# Tuning an antibody against a bacterial UBP-type domain

The target is a bacterial protein containing a UBP-type domain. Its binding site spans strands and loops, where a hydrophobic patch built around two tryptophans lies among acidic side chains and several arginines.

Target sequence: MAAADRPRTPPECGHLDQARPVDPTSPDSCPACLAAGDSWVHLRVCQTCGHVGCCDSSKNRHATAHFRTSGHPLIRSFEPGEGWWWCYQDELLFEIEGTPPARAT

Starting antibody Fv: VH: QVQLVQSGAEVKKPGASVKVSCKAFGYTFTHSSIHWVRQAPGQGLEWVGWIKPRSGNTNYAQKFQGRVTMTRDTSISTAYMELSRLRSDDTAVYYCARQEYPSPGIDIWGQGTMVTVSS VL: DIQMTQSPSSVSASVGDRVTIACRASESVFSLLNWYQQRPGKAPQLLIYAASSLQSGVPSRFSGSGSGTDFTLTINSLQPEDFATYYCQQLYSTPYTFGGGTKLEIK

A model of the two together, with the target as the first chain:
Amino acid sequence: MAAADRPRTPPECGHLDQARPVDPTSPDSCPACLAAGDSWVHLRVCQTCGHVGCCDSSKNRHATAHFRTSGHPLIRSFEPGEGWWWCYQDELLFEIEGTPPARAT
Amino acid sequence: QVQLVQSGAEVKKPGASVKVSCKAFGYTFTHSSIHWVRQAPGQGLEWVGWIKPRSGNTNYAQKFQGRVTMTRDTSISTAYMELSRLRSDDTAVYYCARQEYPSPGIDIWGQGTMVTVSS
Amino acid sequence: DIQMTQSPSSVSASVGDRVTIACRASESVFSLLNWYQQRPGKAPQLLIYAASSLQSGVPSRFSGSGSGTDFTLTINSLQPEDFATYYCQQLYSTPYTFGGGTKLEIK
Repeated sequence: MAAADRPRTPPECGHLDQARPVDPTSPDSCPACLAAGDSWVHLRVCQTCGHVGCCDSSKNRHATAHFRTSGHPLIRSFEPGEGWWWCYQDELLFEIEGTPPARAT
Repeated sequence: QVQLVQSGAEVKKPGASVKVSCKAFGYTFTHSSIHWVRQAPGQGLEWVGWIKPRSGNTNYAQKFQGRVTMTRDTSISTAYMELSRLRSDDTAVYYCARQEYPSPGIDIWGQGTMVTVSS
Repeated sequence: DIQMTQSPSSVSASVGDRVTIACRASESVFSLLNWYQQRPGKAPQLLIYAASSLQSGVPSRFSGSGSGTDFTLTINSLQPEDFATYYCQQLYSTPYTFGGGTKLEIK
């Protein structure tokens, strides 16, 4: 068999070594939004530390704020069934073969 | 209000170039990609490429490589697409559209710029 | 390049009907698939991103499903404003190709 079937990860992201097994800080909420009495649109989870924060369509944009304070470049969608990753430093959106969604349906 | 406002319609002869502008309002221009998409009359959507305003990095569909140049001026939150050596089959409406990080959605589209190439 | 095939190319339906539109990729795009609506003379509008995620402000009668190569847009209880052309687009690998479109017409 030819060596044609490499994994389909994007080779451009230079920060994948910063991903860890993480315990999300909430199963289904943005804790910072709850503390502020605000709502969110969608959730994101930091793949270095498990911080769960709201997306950039939300009032507070807590996931991006977390990147800016922590420097952790990798997040995943924390919406049920979505499997995509985002690297803030490389500005790349990608999927990694063999990684199930961070939150099941 | 978040929006993208494009420059007006252009009529060009074969062999000429056209430069379309796309000004962003109401959001942080550098936290997004700007995609360019065209649509020939009565036809479907065709992806031309993207520019990342923060870095200036670009990616062009191979079909346009060598004829298209995408640039931006972050001081006025404006993206540009220039298409050179125009031919009649470049006649289309050209859209700019925003992909706001970190989402795969391309959620805000400009109104479109009609470029007509005729002899 | 990843080819995106939409079917049907057109469909006639009545207000209140349920319509299903299919999109097939020539290779896996995982869940990186968007759906757009385009009314005549207007720019496209995002309906669904990441295969199944409803864009903010889009009515819940729109839904998306699928992963890998086979994707479906479903419109439940068609409304007069839903008569338009619908496009899928993969965002897995550049060039980020669109399907050929599905024109939804009033019966």

H: and L: mark the antibody's heavy and light chains, and unprefixed residues belong to the target. Numbering is sequential along each chain. All structures and shifts in binding described here are computed predictions, untested by experiment.

## 1. What does an extra methyl group do in L:S53T?

In CDR-L2, L:Ser53 hydrogen bonds to Glu82. The threonine variant scores below the starting design, so serine stays. The new side chain cannot be placed reliably, which leaves the cause unclear.

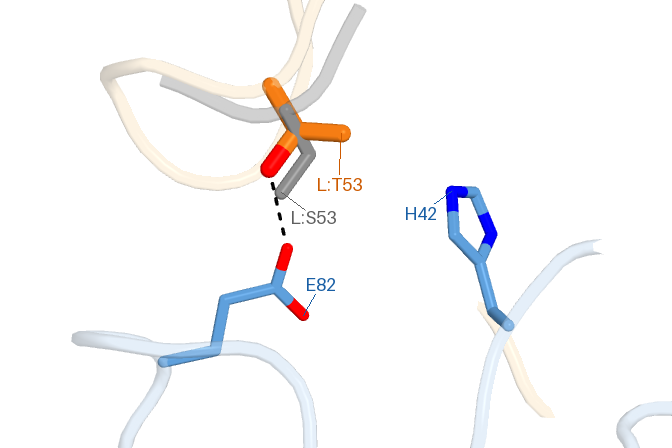
L:S53T near His42 and Glu82, with the old side chain gray, the new one orange and target residues blue. These views use one predicted model apiece and draw its polar contacts as dashes; the text goes by what most predictions agree on, which may be fewer bonds.

## 2. How does removing a charge with L:E27Q play out?

L:Glu27 in CDR-L1 forms a salt bridge with Arg8. The variant ranks about level with the start and is not kept. Glutamine finds no lasting contact, suggesting that the bridge contributes little.

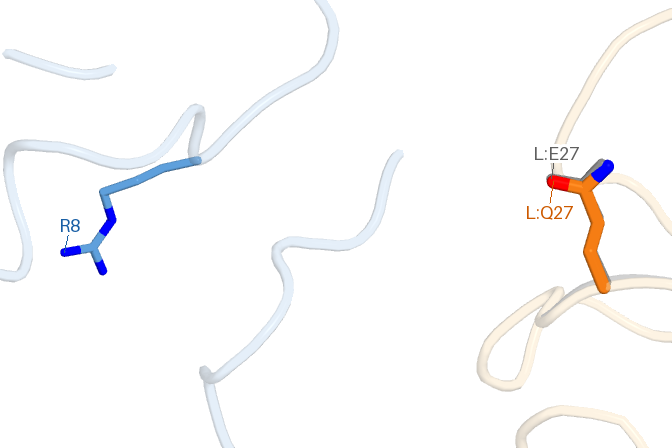
L:E27Q beside Arg8.

## 3. What happens when H:Y101N trades a ring for an amide?

H:Tyr101 in CDR-H3 rests against Trp86 and Glu91. With asparagine, the design scores far above the start and becomes the current lead.

H:Asn101 still touches Trp86, and contacts appear elsewhere: the H:Pro102 backbone hydrogen bonds to Arg44, H:Lys52 packs against Glu91, and L:Leu32 reaches Phe94. The compact polar residue may let the surrounding interface settle more closely.

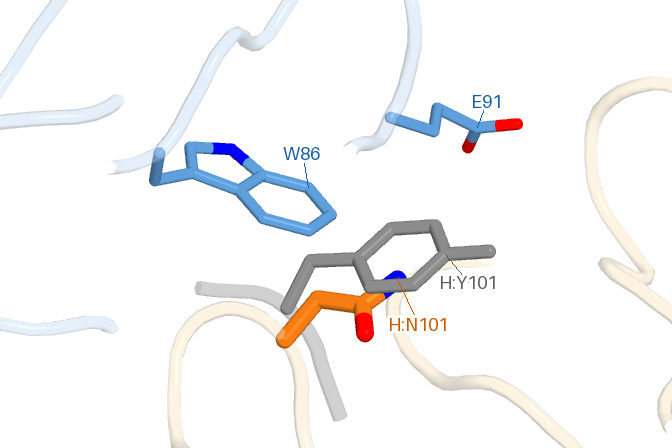
H:Y101N with Trp86 and Glu91.

## 4. Does the framework change L:Y49R matter?

In the current lead, L:Tyr49 only grazes His42 and Glu82. The variant ranks lower and is dropped. Arginine hydrogen bonds to His42, but H:Thr28 loses its bond to Arg61, and L:Leu32 shifts from Phe94 to Trp84. The local gain may come at the expense of the overall fit.

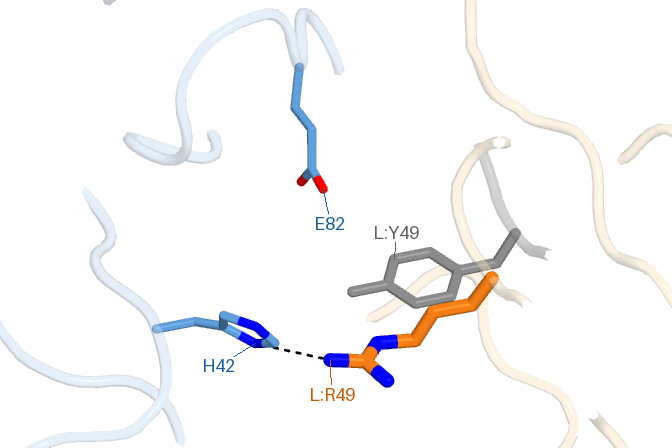
L:Y49R near His42 and Glu82.

## 5. How does CDR-H3 respond to H:P102T?

H:Pro102 lies against Trp84 and Trp86 while its backbone bonds to Arg44. Threonine scores about the same, so proline remains. The variant keeps the backbone bond and contacts Ile75, Trp86 and Tyr88. Light-chain packing grows while the L:Glu27 salt bridge disappears, apparently with little net effect.

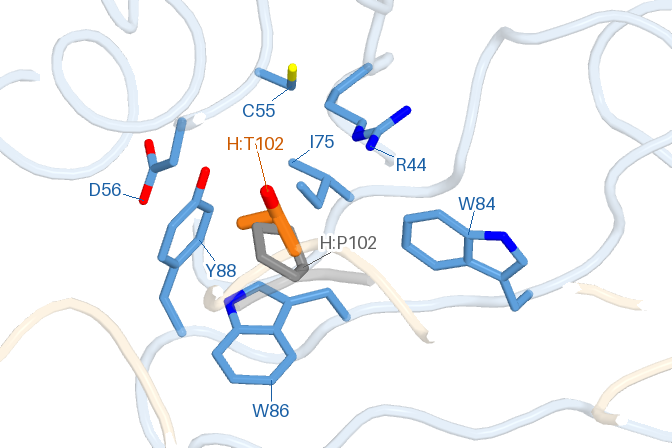
H:P102T among Arg44, Ile75, Trp84, Trp86 and Tyr88.

## 6. What comes of adding an acid with L:S93D?

L:Ser93 in CDR-L3 has no consistent contact with the target. The ranking is essentially unchanged, and the change is set aside. Aspartate finds no partner either, so the position probably lies outside the working interface.

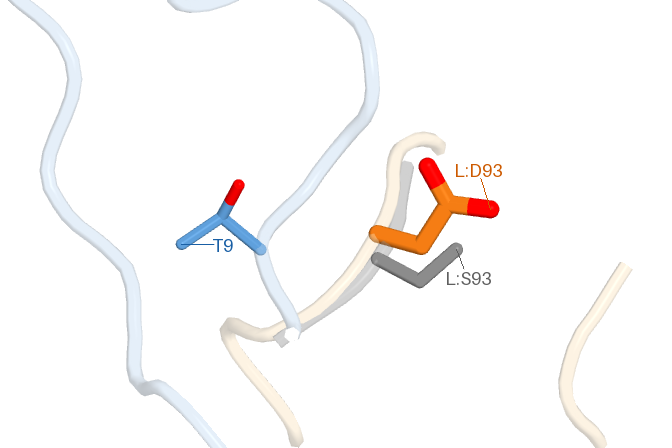
L:S93D with Thr9.

## 7. How does a large aromatic fare in H:P104W?

H:Pro104 in CDR-H3 sits against Trp84 and Leu93. The variant scores far below the current lead and is discarded. Tryptophan's placement is uncertain, so contacts offer no explanation. It may be too bulky, or the loop may depend on proline's constrained backbone.

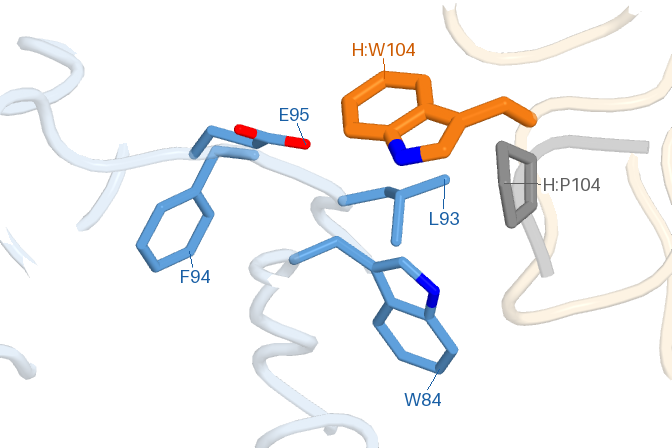
H:P104W near Trp84, Leu93, Phe94 and Glu95.

## 8. What if H:P102G removes the side chain?

H:Pro102 touches both tryptophans with its ring and bonds to Arg44 through its backbone. The glycine variant ranks higher and becomes the current lead, carrying H:Y101N/H:P102G.

The Arg44 bond survives, although the ring's packing is gone and H:Glu100 now sits near the like-charged Asp56. These contacts alone do not explain the gain. Glycine's flexibility may let the loop hold Arg44 with less strain than proline or threonine allows.

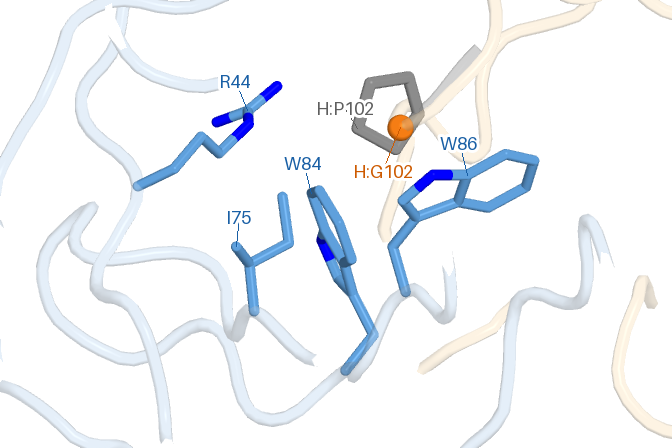
H:P102G with Arg44, Ile75, Trp84 and Trp86.

## 9. Where does phenylalanine land in H:N101F?

H:Asn101 leans on Trp86. The variant scores about level with the current lead, which keeps asparagine. Phenylalanine touches Trp86 and Glu91, while H:Arg54 stops packing against Glu91.

Ring size alone therefore seems unlikely to explain tyrosine's earlier showing. Its hydroxyl could matter, or the neighboring glycine may now help accommodate a ring.

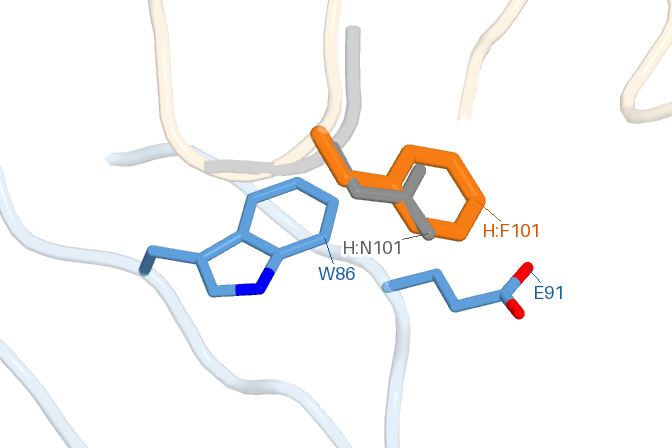
H:N101F beside Trp86 and Glu91.

## 10. What does L:L32R do next to an acidic residue?

L:Leu32 in CDR-L1 contacts Leu93, Phe94 and Glu95. Arginine ranks far lower, and leucine stays. The new side chain touches Leu93 and Glu95 without forming a salt bridge. The Phe94 contact vanishes, as does the L:Ser31 backbone bond to Glu95. An unpaired charge is probably costly against this partly hydrophobic stretch.

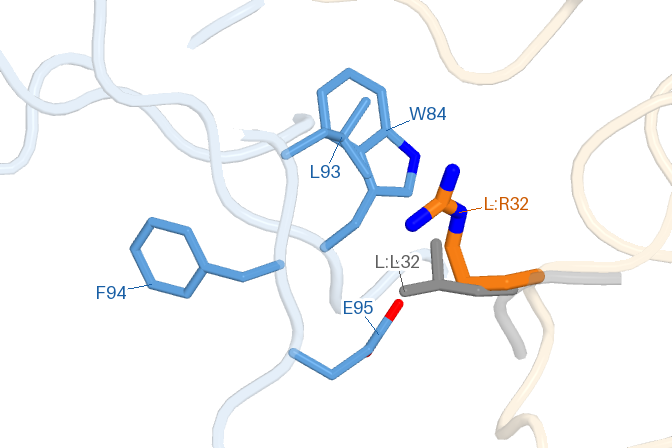
L:L32R among Trp84, Leu93, Phe94 and Glu95.

## 11. How does a similarly sized nonpolar residue compare in H:N101L?

This change again replaces the asparagine resting on Trp86. Leucine scores below the current lead and is not adopted. It keeps the Trp86 contact, and hydrogen bonds appear from H:His31 to Arg61 and from L:Ser31 to Glu95. H:Arg54 loses its packing against Glu91, but that also happened with phenylalanine, so the contacts leave the drop unexplained.

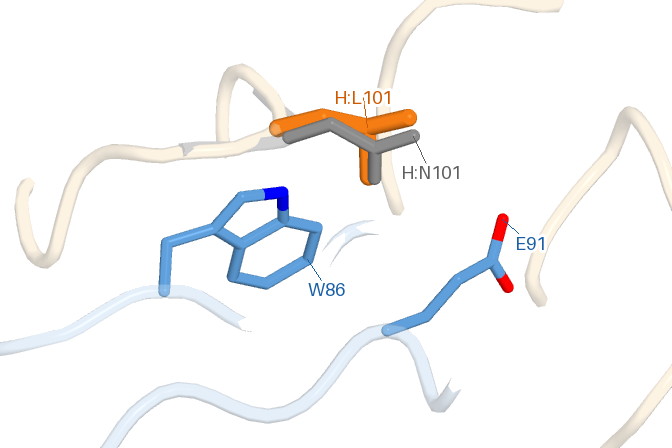
H:N101L with Trp86 and Glu91.

## 12. What follows when L:A50R lengthens a small side chain?

L:Ala50 in CDR-L2 just brushes Trp84. The variant ranks far lower and is rejected. Arginine lies along Glu82 and Trp84 and forms a salt bridge with Glu95. However, L:Ser53 loses its bond to Glu82, and the L:Ser31 backbone loses Glu95. The long side chain probably crowds its neighbors out of position.

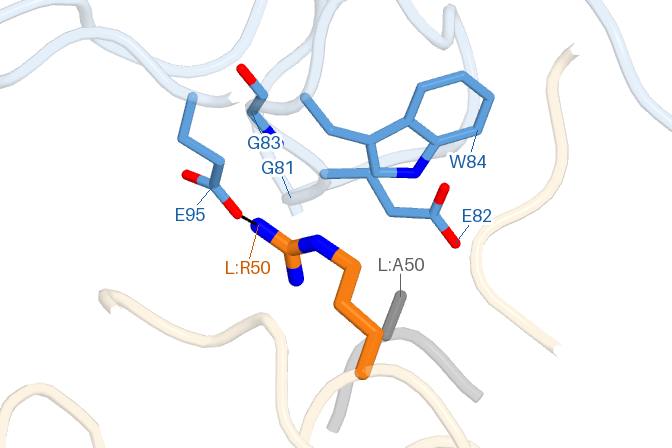
L:A50R near Glu82, Trp84 and Glu95.

## 13. Does branching make a difference in H:N101I?

Isoleucine branches closer to the backbone than H:Asn101, which contacts Trp86. The variant scores below the current lead, so asparagine remains. Isoleucine touches Asp56, Trp86 and Tyr88, and H:Arg54 again loses its Glu91 packing. Together with leucine, this hints that the present loop suits a flat amide or ring better than a branched aliphatic group.

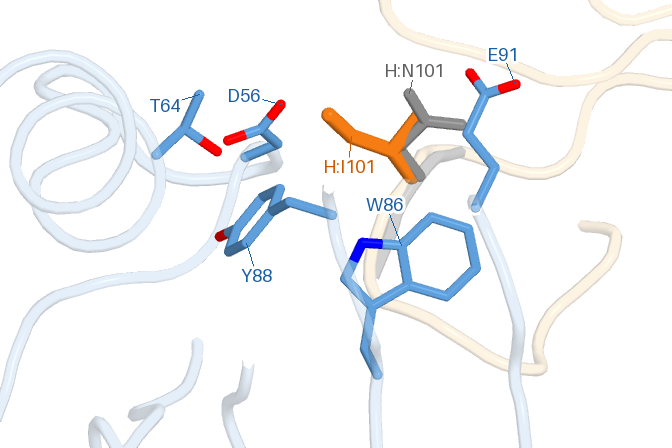
H:N101I among Asp56, Trp86, Tyr88 and Glu91.

## 14. What does the polar swap H:H31Q bring?

H:His31 in CDR-H1 hydrogen bonds to Arg68, on a target helix. Glutamine ranks about the same and is not carried forward. It bonds to Arg61 instead, with some reshuffling of light-chain contacts. Either arginine seems an adequate partner.

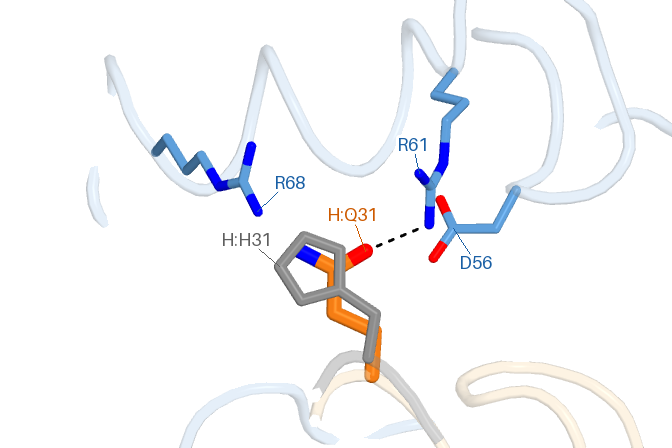
H:H31Q with Asp56, Arg61 and Arg68.

## 15. How does CDR-L1 take to L:F30L?

L:Phe30 lies against Glu95 and Glu97. The leucine variant scores above the current lead and takes its place. Leucine keeps both contacts and adds Ile96, while L:Ser31 gains a hydrogen bond to Glu95. The like-charge encounter between H:Glu100 and Asp56 also eases. A smaller side chain may nestle more closely into this target loop.

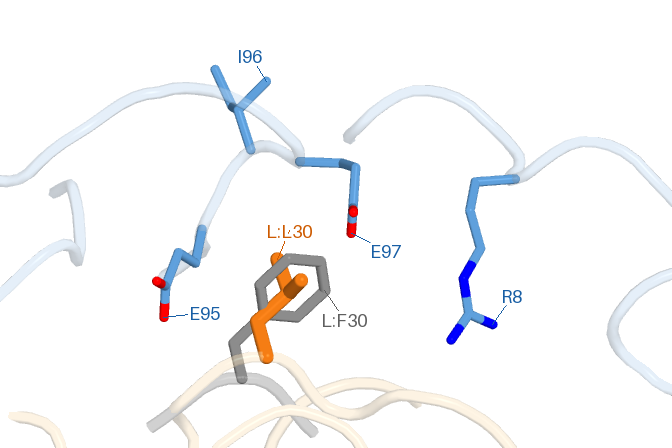
L:F30L near Glu95, Ile96 and Glu97.

## 16. What if L:S53I replaces a hydroxyl with hydrocarbon?

L:Ser53 still hydrogen bonds to Glu82. Isoleucine scores roughly even with the current lead, so serine is retained. The new side chain rests on Glu82 and Trp84, and the heavy chain gains hydrogen bonds to Asp56, Trp84 and Glu91. These may offset the lost bond, though why threonine fared worse in the starting design remains unclear.

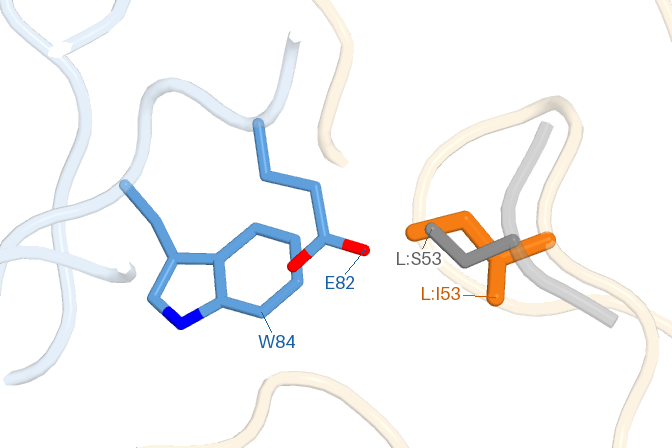
L:S53I beside Glu82 and Trp84.

## 17. How does restoring proline with H:G102P turn out?

H:Gly102 holds Arg44 through a backbone hydrogen bond. The proline variant ranks lower, and glycine stays. Proline keeps that bond and regains its contacts with Trp84 and Trp86, again suggesting that backbone freedom is worth more here than extra packing.

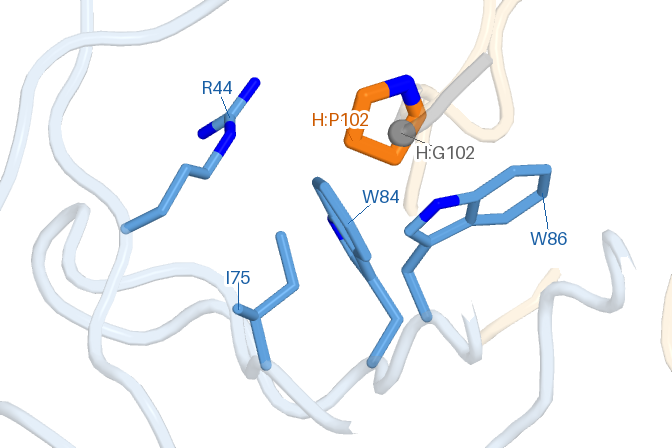
H:G102P with Arg44, Ile75, Trp84 and Trp86.

## What this target wants from a binder

The best design carries H:Y101N/H:P102G/L:F30L. It ranks far higher than the start, and its interface is predicted with confidence.

Final sequence: VH: QVQLVQSGAEVKKPGASVKVSCKAFGYTFTHSSIHWVRQAPGQGLEWVGWIKPRSGNTNYAQKFQGRVTMTRDTSISTAYMELSRLRSDDTAVYYCARQENGSPGIDIWGQGTMVTVSS VL: DIQMTQSPSSVSASVGDRVTIACRASESVLSLLNWYQQRPGKAPQLLIYAASSLQSGVPSRFSGSGSGTDFTLTINSLQPEDFATYYCQQLYSTPYTFGGGTKLEIK

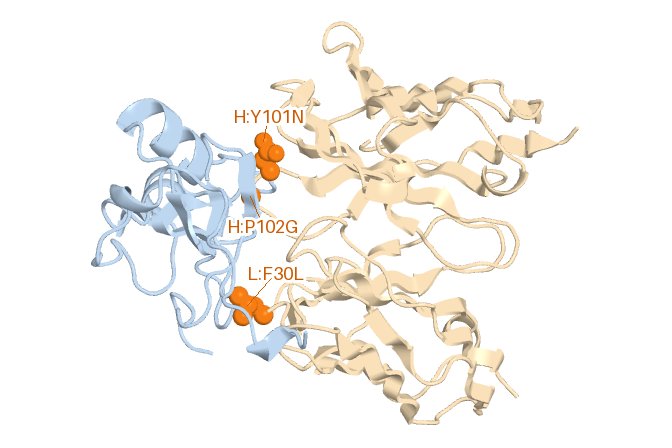
The final complex, with the target pale blue, the antibody pale orange and side chains that differ from the start as orange spheres.

At the tryptophan patch, the predictions favor compact CDR-H3 residues. H:Asn101 touches Trp86 and, in the final model, hydrogen bonds to Glu91. Phenylalanine does about as well there beside glycine. H:Gly102 offers its backbone to Arg44, and H:Pro104 covers Trp84 and Leu93.

From Leu93 to Glu97, they favor medium-sized hydrophobic side chains, L:Leu30 and L:Leu32, with L:Ser31 between them bonding to Glu95. Polar contacts complete the modelled interface: H:Lys52 and H:Arg54 with Glu91, H:Glu100 with Ser57, H:His31 with Arg68, and L:Ser53 with Glu82. The last two positions tolerate glutamine and isoleucine, respectively.

The predictions most strongly disfavor tryptophan at H:104 and arginine at L:32 or L:50. They also disfavor arginine at L:49, threonine at L:53, leucine or isoleucine at H:101, and a return to proline at H:102. Despite the site's many acids, predicted binding seems to gain more from a close, unstrained fit than from added positive charge or bulk.